# Side-chain swaps in a minibinder for an SCP2 domain

An arginine stands out from a helix of the target, an SCP2 sterol-binding domain-containing protein from a Deltaproteobacteria bacterium. A 92-residue helical minibinder meets it with acidic side chains. All structures and binding changes here are computed, not measured.

Target sequence: MLGDTKAKGGKKLMSVSTPREFMVDVLPAKLNADPARLAGLDVSILLNIKGDEGGDWVIRIKEQKVEVYEGEIDKPTINIKIKDSDYVKLVNGELSGPRAFMTGKLKFKGDMSAALKLQKLGII

Starting binder: MTKEELEDAAEKLFVQMVVIAETGAAGERVLLRKVRRMAELMRQYRATLKRMAREAGEEEESRDDIEYIRRFNENFLKYIVRKYRETKRAQQ

Modelled complex:
Amino acid sequence: MLGDTKAKGGKKLMSVSTPREFMVDVLPAKLNADPARLAGLDVSILLNIKGDEGGDWVIRIKEQKVEVYEGEIDKPTINIKIKDSDYVKLVNGELSGPRAFMTGKLKFKGDMSAALKLQKLGII
Amino acid sequence: MTKEELEDAAEKLFVQMVVIAETGAAGERVLLRKVRRMAELMRQYRATLKRMAREAGEEEESRDDIEYIRRFNENFLKYIVRKYRETKRAQQ
Repeated sequence: MLGDTKAKGGKKLMSVSTPREFMVDVLPAKLNADPARLAGLDVSILLNIKGDEGGDWVIRIKEQKVEVYEGEIDKPTINIKIKDSDYVKLVNGELSGPRAFMTGKLKFKGDMSAALKLQKLGII
Repeated sequence: MTKEELEDAAEKLFVQMVVIAETGAAGERVLLRKVRRMAELMRQYRATLKRMAREAGEEEESRDDIEYIRRFNENFLKYIVRKYRETKRAQQ
């Protein structure tokens, strides 16, 4: 258990060291704990994380459930590219999504409204 | 302005524009003014990055990334105006 939402405002109360730690230990539990936030979403996200701690990850949201696995998917709804160190900073609250988008650290293909929803969900 | 100052200013505007577009409260004229300012800041940011890379003698590979940033921001700005109009229409 890496952390919770009651530590808002504090950057160091919960953190992960690698993208894999976030994808496996944090994200599925976080999103599946509040299925109402997933209402109406039927999307597949391919997250290409570059670097030694990276990998290709698929996040599938359907019927208010989330499945996360390492792998590839053909023609994802959304494709995101980011370096492993930047992704860790992003999910730890040390790099904002808007700043990552504007500075090119996070590259995005897909529906823009979906990208904003993913940010609100904490996926990016 | 420094690179960090440009990033901070642009980030603040980015968030403000999203809020305006999602709520529709500030009006289209205010949104368009912020859109123009954001575009200007991003032009300055790209120029600053090019200057810094040249002065450091670094590889120019980031020019494709700078062009991606420009195109992404243009597409984001167009989307924000469209989203605002959709939100205002839904509030009727």

Each candidate is compared with the reference, the best design so far. Swaps are always in the binder.

## Gly27Ser

Say we engineer Gly27Ser into a loop with no steady target contact. Gain, loss, or no real change in binding?

Prediction: A large loss. No reliable pose emerges. The loop may need glycine's backbone freedom.

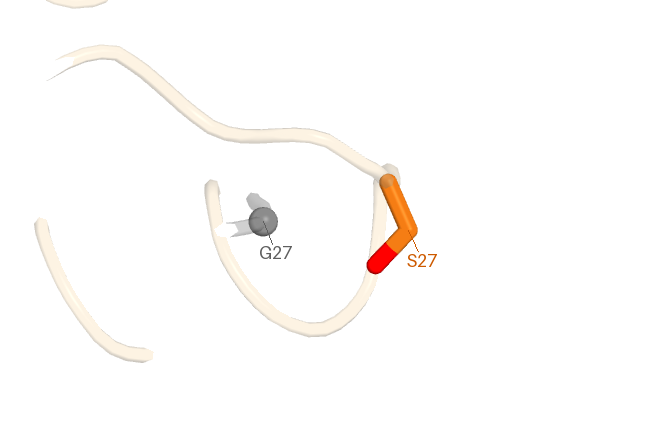
Gly27Ser laid onto the earlier pose, with no target residue nearby; close-ups show old side chains gray, new ones orange and target residues blue. Only one of the repeated predictions is pictured each time, with dashes for its possible hydrogen bonds; the text follows the consensus of the predictions, so the two can differ.

## Glu7Gln and Phe76His

Glu7 forms a salt bridge with target Arg99 and rests on Thr103, while Phe76 lies against target Met112. Do Glu7Gln and Phe76His improve binding?

Prediction: No, it is far worse. The binder's placement becomes uncertain. Either the lost charge or the more polar ring could be responsible.

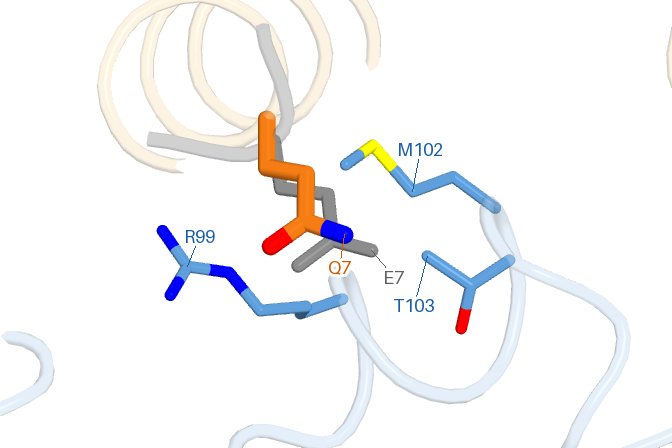
Glu7Gln with target Arg99, Met102 and Thr103.

## Glu7Gln and Tyr45Leu

Tyr45, like Glu7, leans on target Thr103. Would you keep a candidate with Glu7Gln and Tyr45Leu, or drop it?

Prediction: Drop it; binding suffers badly. No dependable complex forms. Neutralizing Glu7 is again a suspect, but so is removing the tyrosine ring.

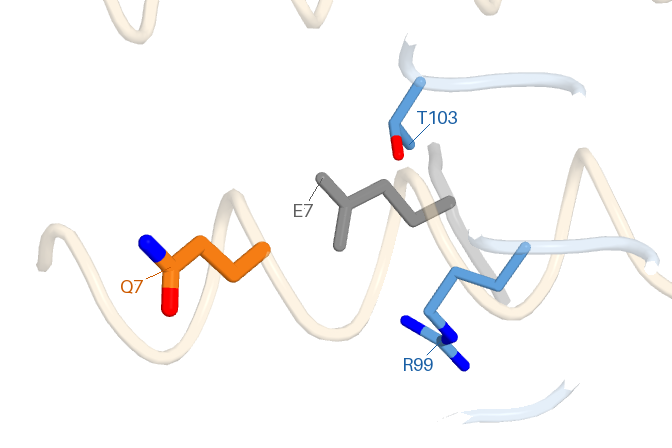
Glu7Gln laid onto the earlier pose, with target Arg99 and Thr103.

## Tyr79Gln

Tyr79, in the third helix, covers target Met112, Ser113 and Leu116. How does Tyr79Gln affect the favorability of binding?

Prediction: It falls sharply. The pose is unresolved, probably because a flexible amide covers this largely nonpolar patch poorly.

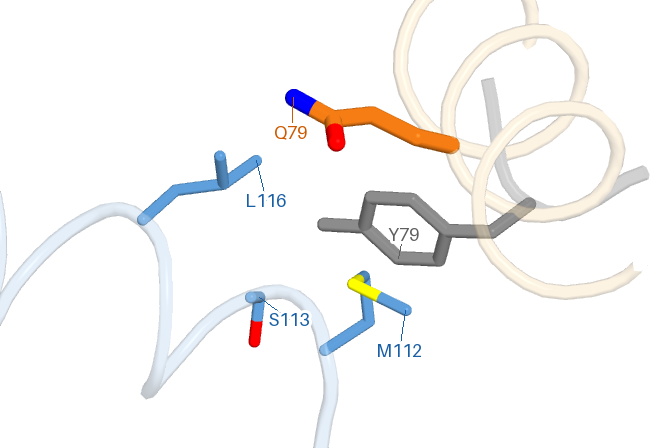
Tyr79Gln laid onto the earlier pose, with target Met112, Ser113 and Leu116.

## Glu4Asp and Met38Phe

Glu4 grazes target Arg99, and Met38 grazes target Met102. Suppose we introduce Glu4Asp and Met38Phe: gain, loss, or no change?

Prediction: A large loss. The binder finds no convincing position, which such faint original contacts do not explain.

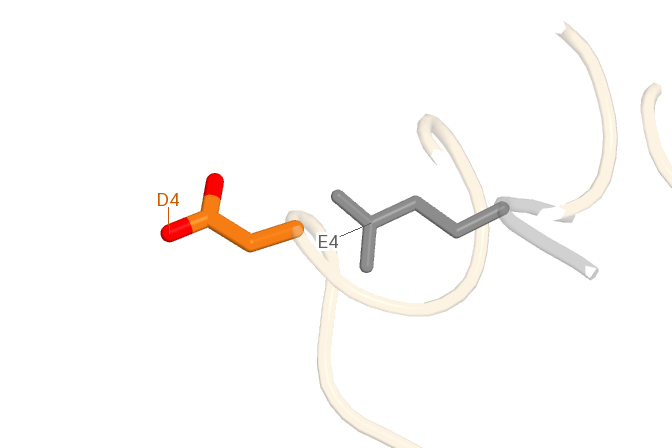
Glu4Asp laid onto the earlier pose, with no target residue nearby.

## Ala26Val

Loop residue Ala26 makes no lasting contact with the target. Does Ala26Val help binding?

Prediction: No, binding is much worse. Docking becomes unreliable, perhaps because branched valine strains the loop.

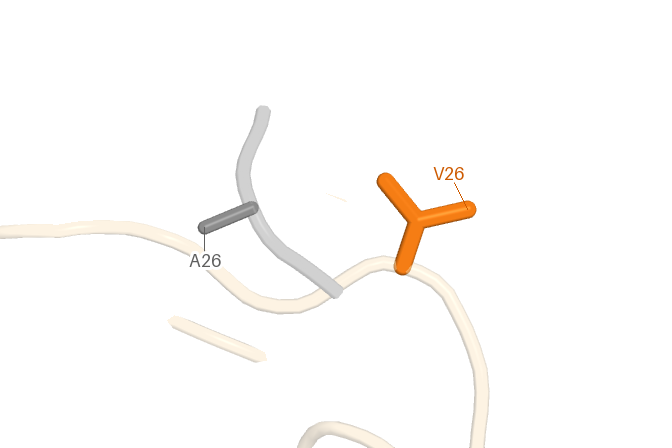
Ala26Val laid onto the earlier pose, with no target residue nearby.

## Val30Glu and Ser62Ala

Val30 in the second helix and Ser62 in the third lack steady target contacts. Keep or drop a candidate with Val30Glu and Ser62Ala?

Prediction: Keep it; binding improves greatly. Neither new residue engages the target, but binder Phe14 now meets target Phe101, and binder Phe72 meets target Phe108. Both swaps generally favor helices and may steady the fold, though their effects cannot be separated. This becomes the reference.

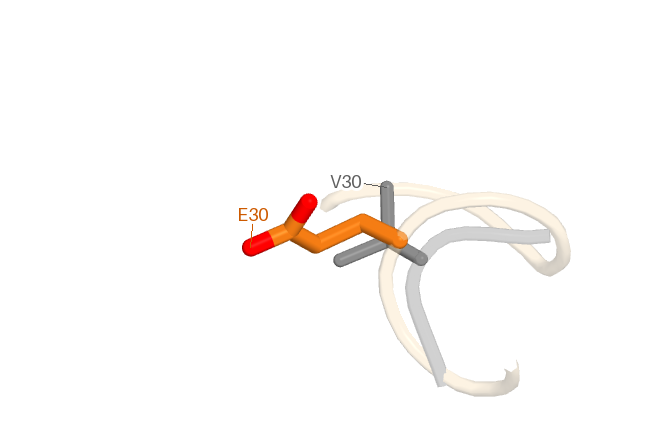
Val30Glu, with no target residue close enough to draw.

## Glu7His and Glu11Thr

Glu7 and Glu11 both pair with target Arg99, and Glu11 also hydrogen-bonds to target Ser96. How do Glu7His and Glu11Thr affect binding?

Prediction: It drops steeply. No trustworthy pose remains, plausibly because the arginine loses much of its acidic surroundings.

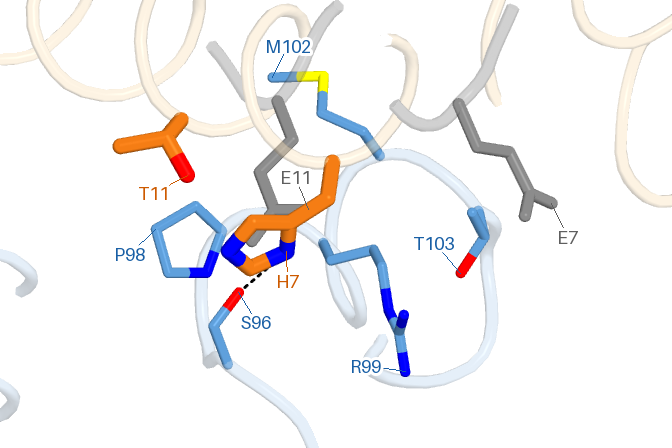
Glu11Thr and Glu7His with target Ser96, Pro98, Arg99, Met102 and Thr103.

## Ala10Leu and Met38Ile

Ala10 nestles against target Met102, which Met38 only brushes. Say we make Ala10Leu and Met38Ile: gain, loss, or neither?

Prediction: A large loss. The binder shifts, leaving Leu10 grazing target Arg99 and Ile38 without steady contact. Binder Asp8 loses its salt bridge, and binder Glu22 approaches the like charge of target Asp111. Leucine may be too bulky here, though isoleucine could contribute.

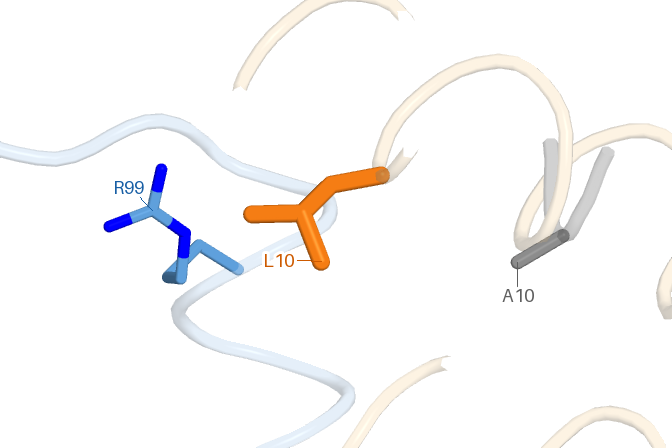
Ala10Leu with target Arg99, the old binder laid onto the new pose.

## Met38Tyr

Met38, in the second helix, lies at the fringe of target Met102. Does Met38Tyr alone strengthen binding?

Prediction: Yes, binding goes up. Tyr38 still only skims Met102, while binder Glu7 adds packing against target Arg99. The benefit may be indirect, and the earlier phenylalanine candidate cautions against crediting just any ring. The reference now carries Val30Glu, Ser62Ala and Met38Tyr.

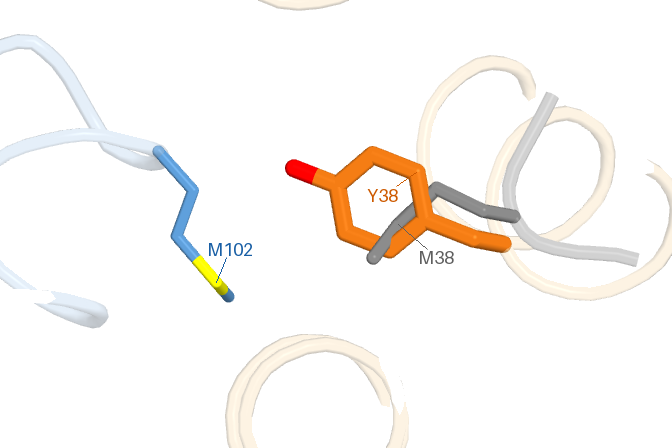
Met38Tyr with target Met102.

## Phe76Ala

Phe76 presses against target Met112. Would you keep Phe76Ala or drop it?

Prediction: Drop it; binding suffers greatly. The pose becomes doubtful. Together with the histidine candidate, this suggests a need for a large nonpolar side chain.

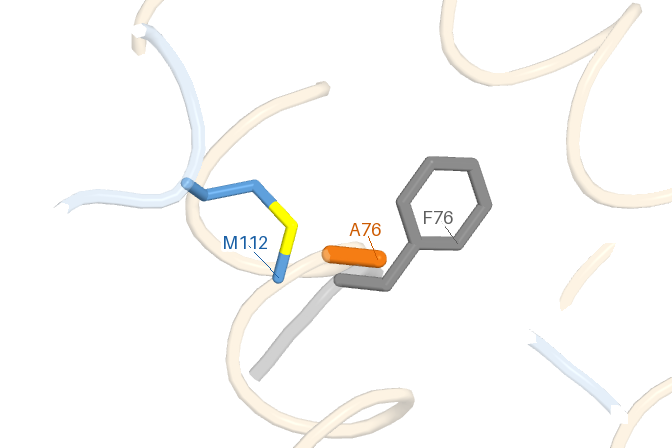
Phe76Ala laid onto the earlier pose, with target Met112.

## Glu7Trp and Ala10Tyr

Glu7 contacts target Arg99 and Thr103, and Ala10 contacts target Met102. What do Glu7Trp and Ala10Tyr do to binding?

Prediction: It declines sharply. The rings retain these neighbors, but position 7 loses its salt bridge. Binder Met42 and Phe72 leave Met102, and binder Phe14 trades target Phe101 for Met102. Crowding and lost charge are both plausible causes.

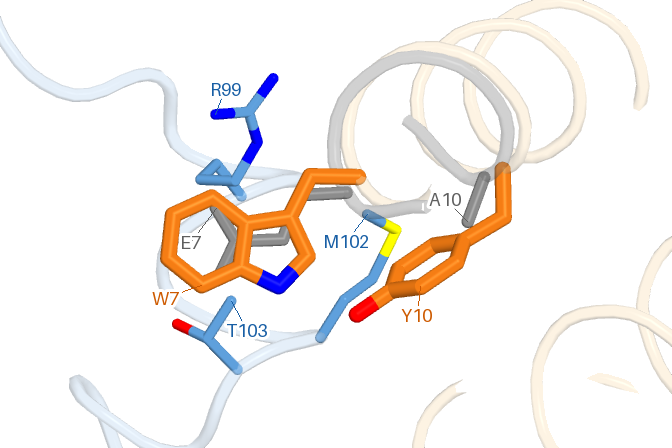
Glu7Trp and Ala10Tyr with target Arg99, Met102 and Thr103.

## Asp8Glu

Asp8 forms a salt bridge with target Arg99. Suppose we build in Asp8Glu: gain, loss, or no real change?

Prediction: No real change. Glu8 only brushes the arginine, so this bridge seems dispensable while Glu7 and Glu11 remain. The reference keeps Asp8.

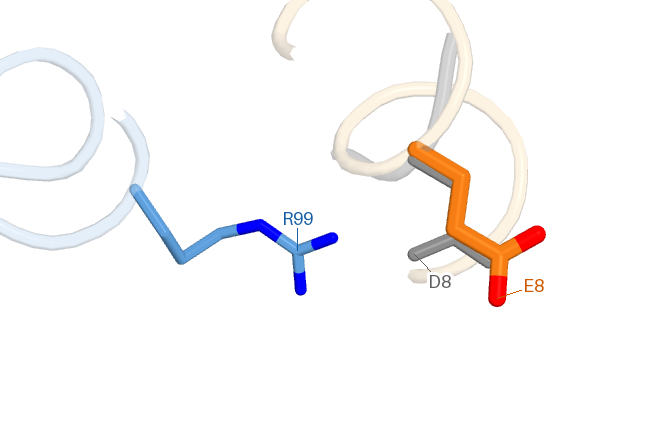
Asp8Glu with target Arg99.

## Tyr38Arg

Tyr38 lightly touches target Met102. Does Tyr38Arg make the binder bind better?

Prediction: No, it binds far worse. Arg38 keeps that light touch, but binder Phe14 loses target Phe101 and Leu116, and binder Glu7 packs less against target Arg99. Position 38 may act by supporting other interface residues.

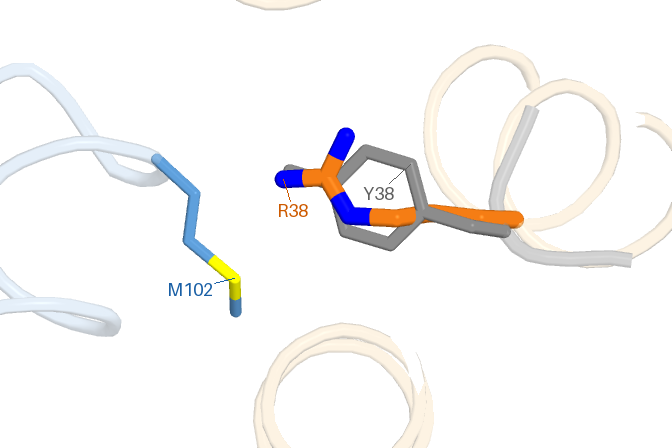
Tyr38Arg with target Met102.

## Glu7Asp and Asn75Asp

Glu7 spans target Arg99 and Thr103, while Asn75 grazes target Met112. Keep or drop a candidate with Glu7Asp and Asn75Asp?

Prediction: Drop it; binding is much poorer. In a shifted pose, Asp7 still pairs with Arg99 but misses Thr103, and Asp75 has no steady contact. Binder Glu11 loses its hydrogen bond to target Ser96. Shorter reach or new charge near a nonpolar patch could be the cause.

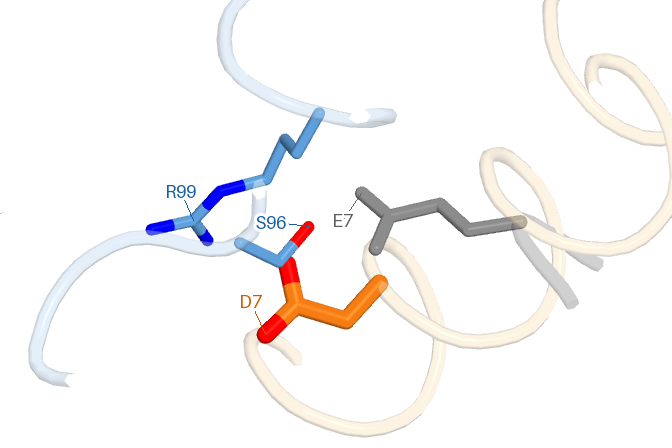
Glu7Asp with target Ser96 and Arg99, the old binder laid onto the new pose.

## Phe14Leu

Phe14, in the first helix, sits against target Pro98, Phe101 and Leu116. How does Phe14Leu affect the favorability of binding?

Prediction: It goes down greatly. Leu14 lies instead against target Arg99, Met102 and Thr103, and binder Glu7 loses its hold on Arg99 and Thr103. The larger ring probably keeps this helix in register.

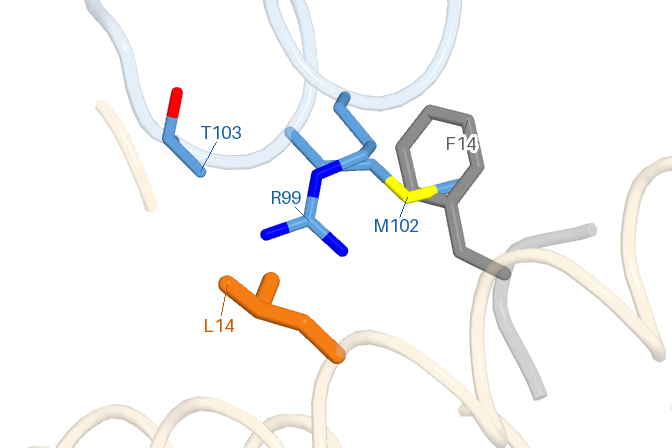
Phe14Leu with target Arg99, Met102 and Thr103, the old binder laid onto the new pose.

## Glu7Asp and Glu11Gln

Both glutamates pair with target Arg99, and Glu11 also reaches target Ser96 and Met102. Say we make Glu7Asp and Glu11Gln: gain, loss, or neither?

Prediction: A large loss. The binder moves: Asp7 bonds to Ser96 and Arg99, and Gln11 to target Gln119. Binder Lys3 nears the like-charged Arg99, and binder Glu22 loses its bridge to target Lys120. The new hydrogen bonds apparently cannot replace the original arrangement.

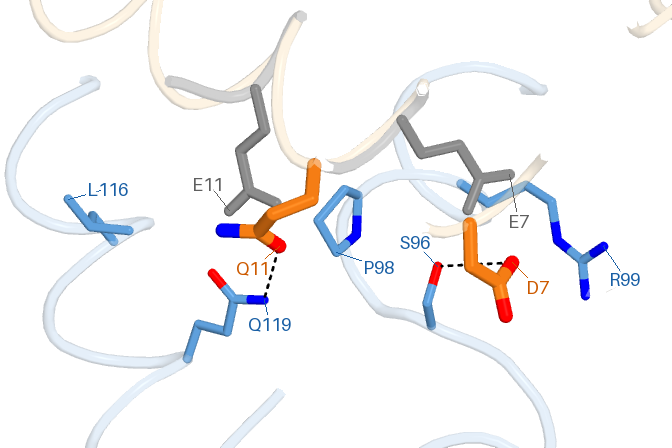
Glu11Gln and Glu7Asp with target Ser96, Pro98, Arg99, Leu116 and Gln119, the old binder laid onto the new pose.

## What this target wants

The best design carries Val30Glu, Met38Tyr and Ser62Ala. It is predicted to bind far better than the start, with a confidently modelled interface.

Final binder: MTKEELEDAAEKLFVQMVVIAETGAAGERELLRKVRRYAELMRQYRATLKRMAREAGEEEEARDDIEYIRRFNENFLKYIVRKYRETKRAQQ

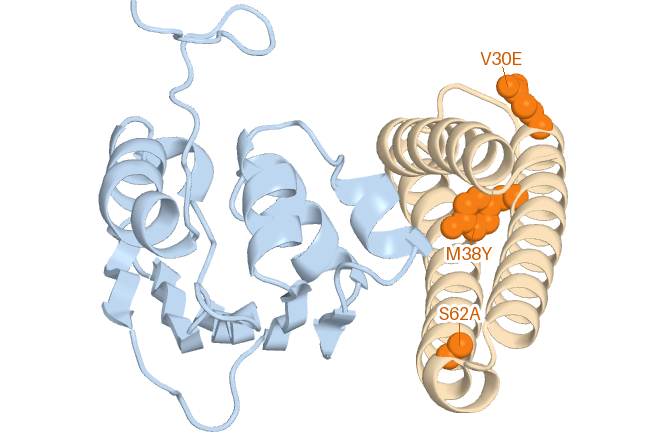
The final complex, with the target pale blue, the binder pale orange and side chains changed from the start as orange spheres.

The predictions favor glutamates at binder positions 7 and 11 beside target Arg99, although neither was swapped alone. Position 8 tolerates either acid. They also favor aromatic coverage of the nonpolar surface: binder Phe14 on target Pro98, Phe101 and Leu116, and binder Phe76 and Tyr79 around target Met112. Small Ala10 appears to suit target Met102.

Binder Phe72 adds central packing, Tyr68 bonds to the backbone of target Phe108, and Glu22 and Asp65 pair with target Lys120 and Lys107, respectively. None of these binder positions was varied.

The predicted gains come from outside the main contacts: Tyr38, and Glu30 together with Ala62. The models disfavor shrinking the interface aromatics, placing arginine at 38, or enlarging loop residues Ala26 and Gly27. Paired swaps also caution against adding bulk at 10 or shortening or neutralizing Glu7 and Glu11.